# Side-chain requirements for a minibinder against a HEPN domain protein

The starting design was a 63-residue helical minibinder set against a HEPN domain-containing protein from unclassified Euryarchaeota. Every structure and binding outcome described here came from a computational prediction, and none was measured experimentally.

Target sequence: MARRKSSLAASEEWFRKARRNLRVANANLDAGFVDVAAFYAQQAAEFALKALQIHRTGQFGRIHDLTRLSRELSAPPRILKLAALVTPAYVAARYPDAGGKITRRLAESMMEAARRIVRWVRRQMV

Starting design: MSAPRMLLESSKKQYKDLVKDYGKDDPFTQFFKALVEGMVESYAKRSPEVADIIEEIRELVAQ

Backbone model:
């Protein structure tokens, strides 16, 4: 059965998407679109976690609940905390009166969290 | 590709993907739509070389 080989190819494709989204996040941050940067940071974390899900199970879902996905992947507490930080719903619940605005400092924190999730995922896939 | 064009092309693709995955009226898609509209308005003021993709995005999100 070739399922593991096709799952590895799909997993690597999703991981490349995660890395690309980190680059797009950084470019948006440099251009002053901090809220767009934060969105792409969340997407990078999601794509990395989906890559790991495909790597381990051969399947993936269309769920943006990164905390649930991270738990299903047996992520350690530090990664669960980073997943919560990078989730748009977490940010919206934290700062509802900001009118959807995300500060540069928060966007940088979300991008760093996403980078750490991406690195953790890479280590799980070797 | 210039940096403004690259950012706008990436956001156009992302919006299409969100519509495909969640539908146009889903709150997550609408959240990103608002972000893209802000980005488009900012670039419309300062980057005439990307007016073509700005109009493409405006038409896309208005559908």
């Amino acid at each position: 059965m070739a399922r593991r080989k096709s799952s590895l190819a799909a997993s690597e494709e999703w991981f490349r998407k995660a890395r690309r989204n980190l680059r797009v996040a950084n470019a948006n941050l440099d251009a002053g679109f901090v809220d767009v940067a934060a969105f792409y940071a969340q997407q990078a974390a999601e794509f990395a976690l989906k890559a790991l899900q495909i790597h381990r199970t051969g399947q993936f879902g269309r769920i943006h609940d990164l905390t649930r996905l991270s738990r299903e992947l047996s992520a350690p507490p530090r990664i669960l905390k980073l997943a919560a930080l990078v989730t748009p719903a977490y940010v919206a619940a934290r700062y509802p009166d900001a009118g959807g605005k995300i500060t540069r400092r928060l966007a940088e924190s979300m991008m760093e969290a996403a980078r750490r999730i991406v690195r953790w995922v890479r280590r799980q896939m070797v | 590709m210039s940096a403004p064009r690259m950012l706008l092309e990436s956001s156009k693709k992302q919006y299409k993907d969100l519509v495909k995955d969640y539908g146009k009226d889903d709150p997550f898609t609408q959240f990103f739509k608002a972000l893209v509209e802000g980005m488009v308005e900012s670039y419309a003021k300062r980057s005439p070389e990307v007016a073509d993709i700005i109009e493409e995005i405006r038409e896309l999100v208005a559908q």

The binder lay with its first two helices against a largely helical surface. On the first, L7 touched target A27 and N28, S10 and S11 hydrogen-bonded to target Y40, and D21 formed a salt bridge with target R62. On the second, F28, F31, F32 and L35 gathered around target F39, while M39, S42 and Y43 rested against target F33. Each mutant was built on the current lead, the best design up to that point, and compared with it.

## Packing around target N28, F33 and F39

The first mutant, L7F, enlarged the leucine that lay against target A27 and N28. It was predicted to impair binding. The complex could not be modelled with confidence, perhaps because a rigid ring fitted poorly so close to the target helix.

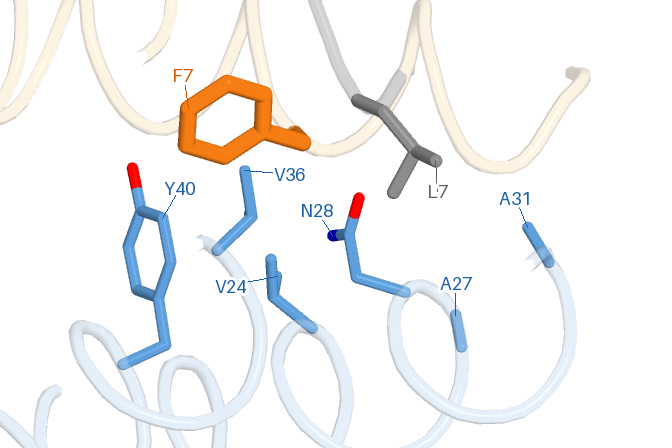
L7F near target V24, A27, N28, A31, V36 and Y40, with the old side chain gray, the new one orange and target residues blue. The close-ups each come from a single predicted structure, whose polar contacts are dashed; a bond that most other predictions lack is treated as absent in the text.

M39S shortened the binder methionine that rested on target F33. The modelled interaction got weaker, and no dependable pose remained. Serine was probably too small and polar to cover the aromatic ring.

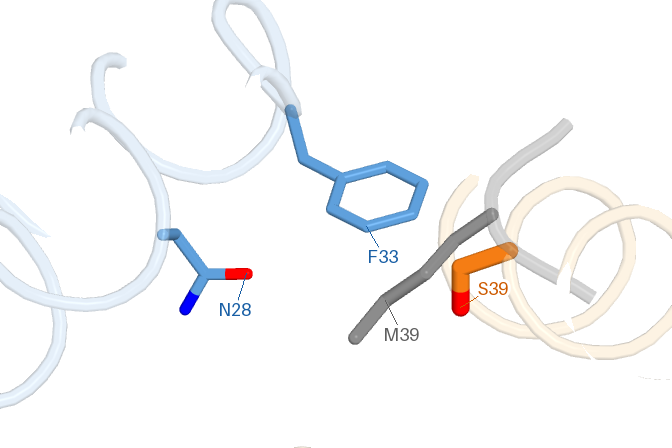
M39S beside target N28 and F33.

L7R and L35E together put charges in place of two leucines, one touching target A27 and N28, the other target D35, V36 and F39. The pair was predicted to diminish binding and left the placement uncertain. Either could have been responsible, since both sacrificed nonpolar packing, and the glutamate may also have been repelled by target D35.

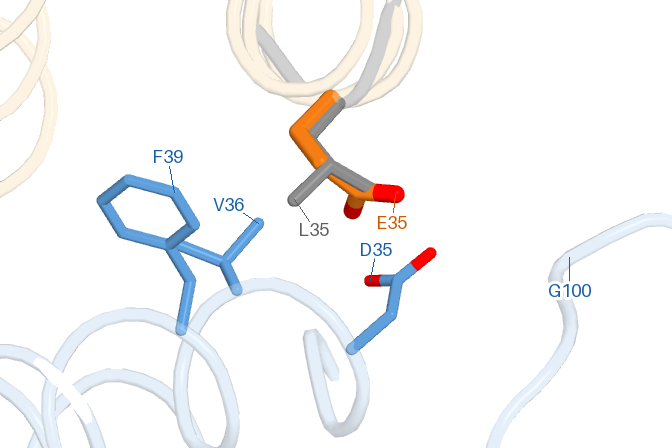
L35E, laid onto the earlier design's pose, with target D35, V36, F39 and G100.

Q14T shortened a glutamine lying on target F39 and Y40, while M39F placed a ring where methionine had met target F33. Predicted binding fell, with no reliable arrangement of the chains. Lost reach at one site or crowding at the other could have explained it.

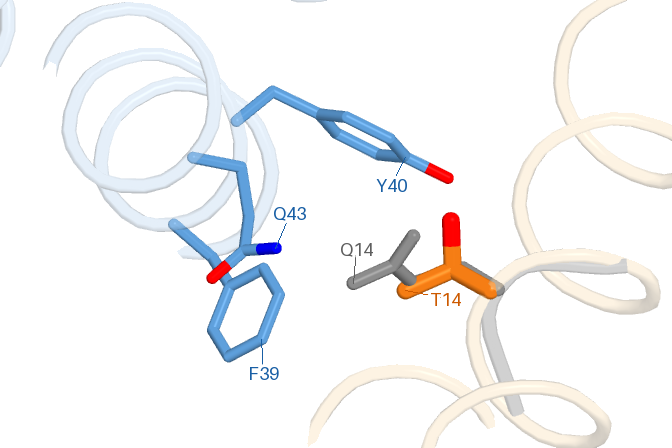
Q14T, superimposed on the earlier design's pose, with target F39, Y40 and Q43.

The next mutant combined L18M, at a contact with target F39, and R46H, at a residue that only grazed target A31 and F33. The modelled interaction was essentially unchanged. Methionine kept the F39 contact, as might be expected of a similar nonpolar side chain, and histidine made no lasting contact. Elsewhere, binder F28 reached target Y90 and binder M39 reached target V36, without evident benefit.

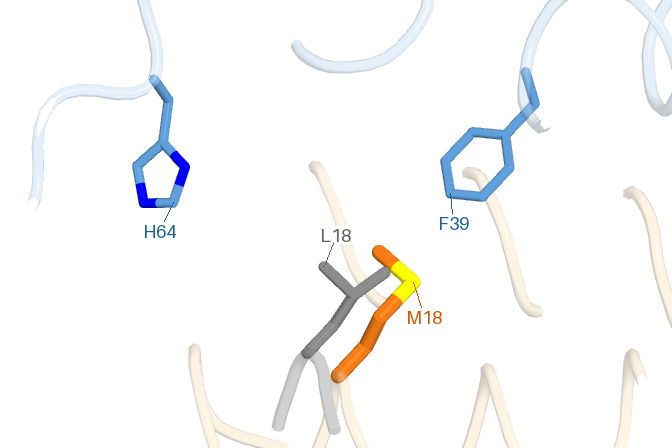
L18M beside target F39 and H64.

Y43F removed the hydroxyl from a binder tyrosine packed against target F33. Predicted binding held steady, and the starting design remained the current lead. Phenylalanine preserved the contact, suggesting that the hydroxyl was dispensable. Binder L7 also picked up target F33, and binder M39 target V36.

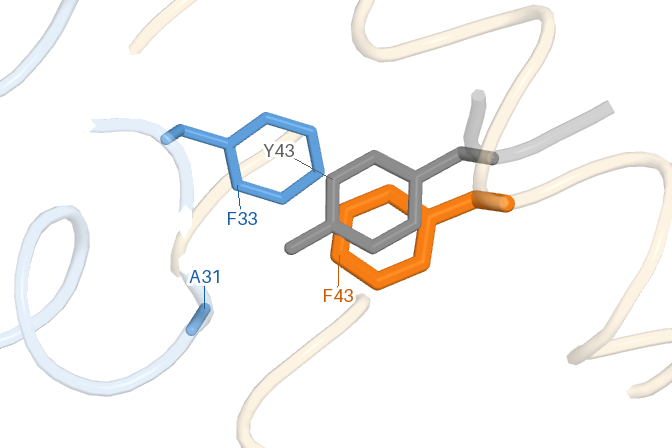
Y43F with target A31 and F33.

## The face formed by target F39, Y40 and H64

F32P replaced a binder ring that touched both target F39 and Y40. This was predicted to impair binding, and the pose became unreliable. Proline offers far less packing surface and lacks the backbone NH that a helix needs, so it may have disturbed both contact and fold.

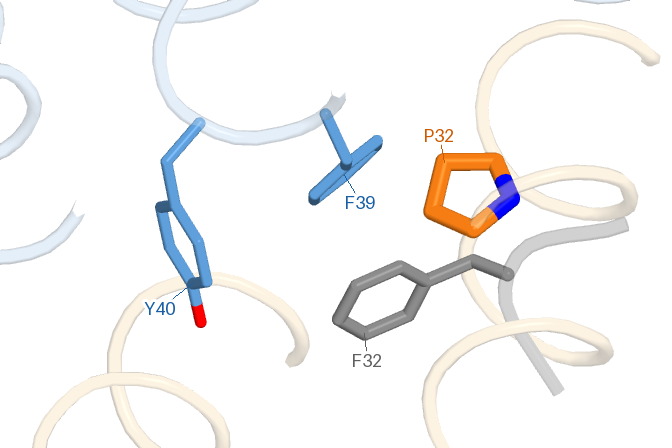
F32P facing target F39 and Y40.

M1Q altered a terminal residue with no persistent target contact, and F28W enlarged a ring lying against target F39, H64 and P88. The mutant was predicted to improve binding and became the current lead. Tryptophan retained F39 and H64, exchanged P88 for target Q42, and hydrogen-bonded to H64. Its broader ring and indole NH offered a plausible explanation, as binder Q1 stayed clear of the target, although the two mutations were never separated.

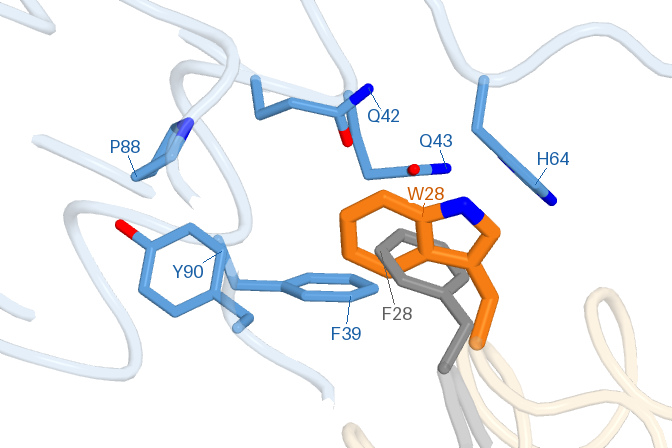
F28W among target F39, Q42, Q43, H64, P88 and Y90.

S10E and L18E introduced acids at a serine sharing a backbone hydrogen bond with target Y40 and a leucine touching target F39. Predicted binding barely moved, and neither was kept. Binder E10 formed a salt bridge with target R20 and touched target V24, while binder E18 hydrogen-bonded to target Q43. These gains may have been offset by the lost contacts and by binder K13 approaching the like-charged R20.

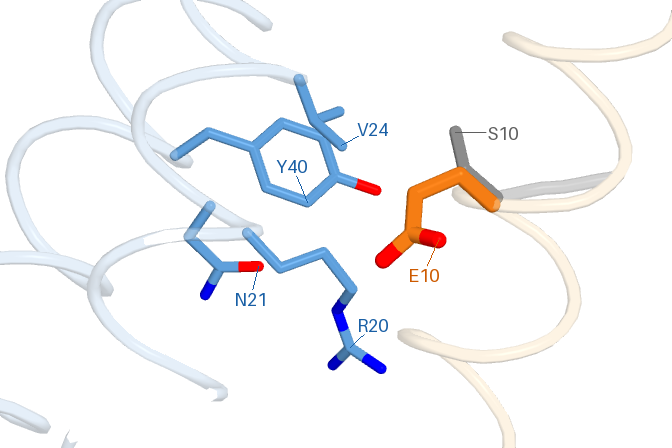
S10E with target R20, N21, V24 and Y40.

F32V reduced the binder ring on target F39 and Y40 to a small branched group, and Y43F again modified the contact with target F33. The modelled interaction got much weaker, leaving no trustworthy pose. Y43F alone had been neutral in the starting design, so valine was the likelier cause, presumably being too short to reach both target rings.

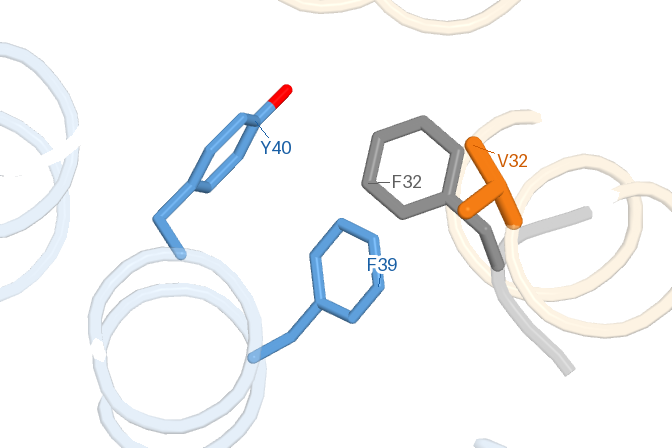
F32V opposite target F39 and Y40.

W28D replaced the tryptophan that contacted target F39, Q42 and H64, and was paired with G38A at a site lacking steady contact. Together they were predicted to diminish binding sharply, and the binder could not be placed reliably. Trading a broad ring for a small acid was the more obvious liability, but a contribution from alanine could not be excluded.

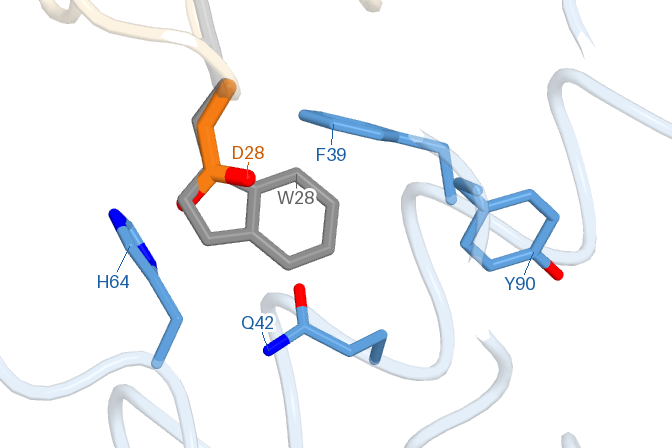
W28D, laid onto the earlier design's pose, with target F39, Q42, H64 and Y90.

## The margins near target F33, Q43 and R20

R46K exchanged one basic residue for another where the binder only brushed target F33. It made no appreciable difference to predicted binding and was not retained. Like histidine before it, lysine found no stable partner, consistent with a position at the fringe of the interface.

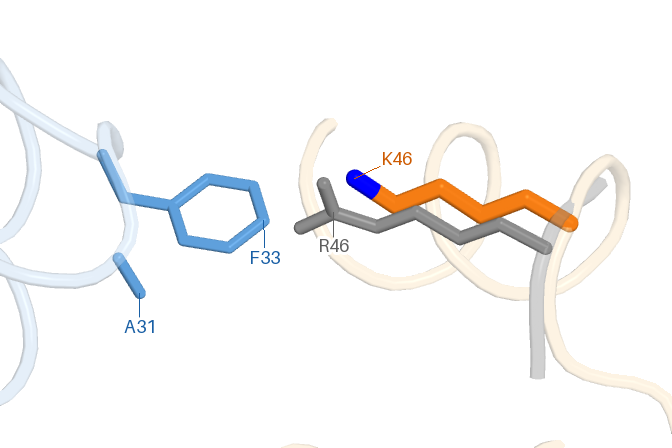
R46K near target A31 and F33.

L18Q made a contact with target F39 polar, and E37R reversed a charge that had no regular partner on the target. The modelled interaction stayed about level, so the current lead stood. Binder Q18 hydrogen-bonded to target Q43, perhaps compensating for the lost packing, while binder R37 remained unengaged. Hydrogen bonds also appeared from binder S11 to target Y40 and from binder Q14 to target N21.

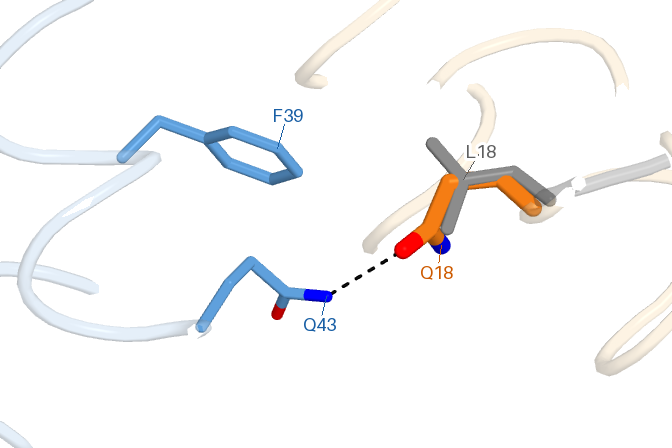
L18Q beside target F39 and Q43.

S10D placed a short acid at the serine that shared a backbone hydrogen bond with target Y40. It was predicted to boost binding and was carried forward in the current lead. Aspartate gave up that bond and packed against target V24, a change that hardly explained the gain by itself. Attraction to nearby target R20 may have helped. Glutamate had reached R20 without a net benefit, but it was longer and had been accompanied by L18E.

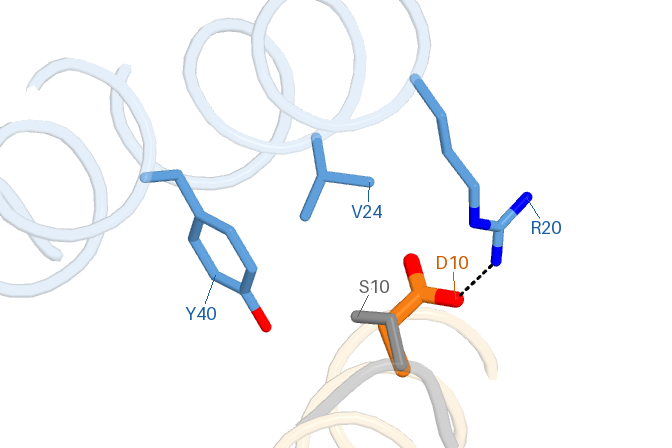
S10D with target R20, V24 and Y40.

## The second helix over target F39

F32Y added a hydroxyl to the binder ring lying on target F39 and Y40. Small as it was, the mutation was predicted to impair binding severely, and no convincing pose emerged. The site may have had neither room nor a hydrogen-bond partner for the added group.

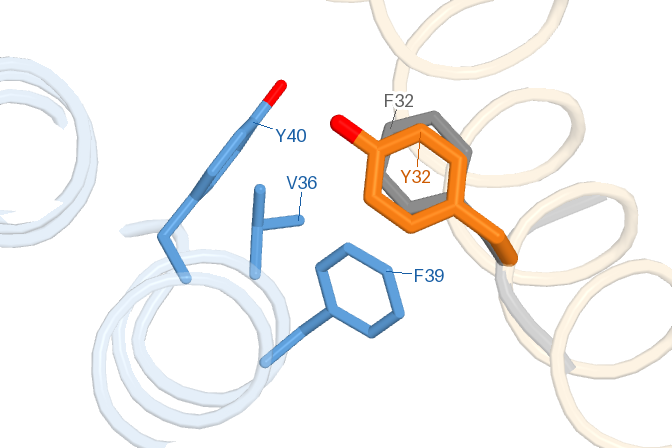
F32Y, overlaid on the earlier design's pose, with target V36, F39 and Y40.

F32K put a flexible, charged chain at the same contact with target F39 and Y40. The modelled interaction became far weaker, again without a dependable pose. Together with proline, valine and tyrosine, lysine pointed to a site that needed both the shape and the nonpolar character of phenylalanine.

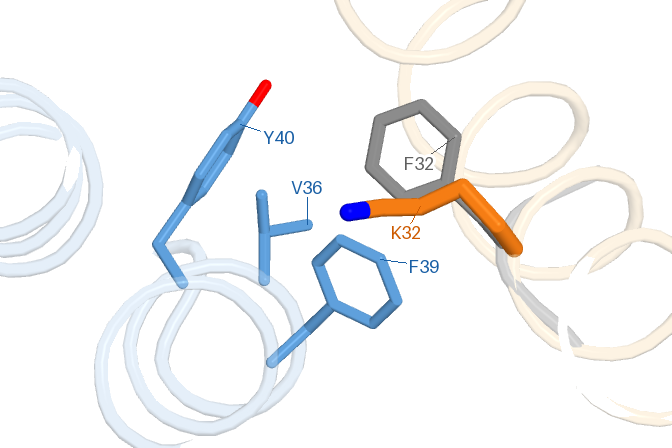
F32K, placed on the earlier design's pose, with target V36, F39 and Y40.

F31K made the same exchange one position earlier, where the ring in the current lead touched target F39, A92 and A93. It was predicted to improve binding greatly and was adopted. Lysine still packed on F39, presumably through its methylene groups, but left both alanines. On the first helix, binder Q14 left F39 and hydrogen-bonded to target N21, binder K13 packed on target R20, and binder D21 met target W14. Removing the ring may have let the binder settle more favorably, though the contacts did not establish why the gain was so large.

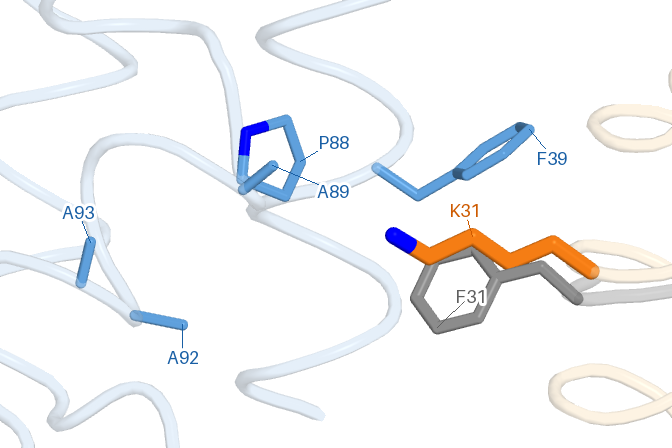
F31K with target F39, P88, A89, A92 and A93.

## What the target wants from a binder

The best design carried M1Q, S10D, F28W and F31K. It had a confidently modelled interface and was predicted to bind far better than the starting design.

Final design: QSAPRMLLEDSKKQYKDLVKDYGKDDPWTQKFKALVEGMVESYAKRSPEVADIIEEIRELVAQ

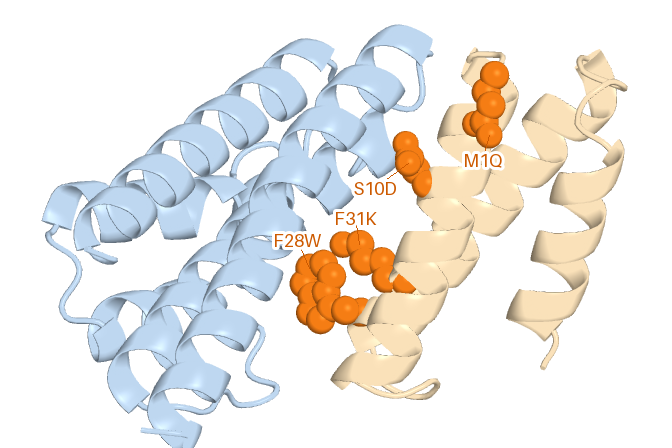
The whole final complex, with the target pale blue, the binder pale orange and side chains that differ from the start as orange spheres.

The predictions favored a nonpolar core over target V36, F39 and Y40, with phenylalanine at binder position 32 and leucine retained at 35. Beside it, they favored a broad ring at 28, tryptophan lying against target F39, Q42 and H64, and lysine over phenylalanine at 31. Toward target N28 and F33, they supported keeping binder L7 and M39, with either tyrosine or phenylalanine at 43.

The favored margin was more polar. In the final model, binder D10 formed a salt bridge with target R20, binder Q14 hydrogen-bonded to target R20 and N21, and binder D21 paired with target K17. Binder Y22 hydrogen-bonded to target E46 and K50, and binder D26 to target H64. Of these binder positions, only 10 was varied alone, and there the predictions preferred aspartate to serine. Binder positions 18, 37 and 46 appeared tolerant of the residues tried.

The predictions argued against proline, valine, tyrosine or lysine at binder position 32, phenylalanine at 7 and serine at 39. Less certainly, because these mutations came in pairs, they also disfavored acids at 28 and 35, arginine at 7, threonine at 14 and phenylalanine at 39.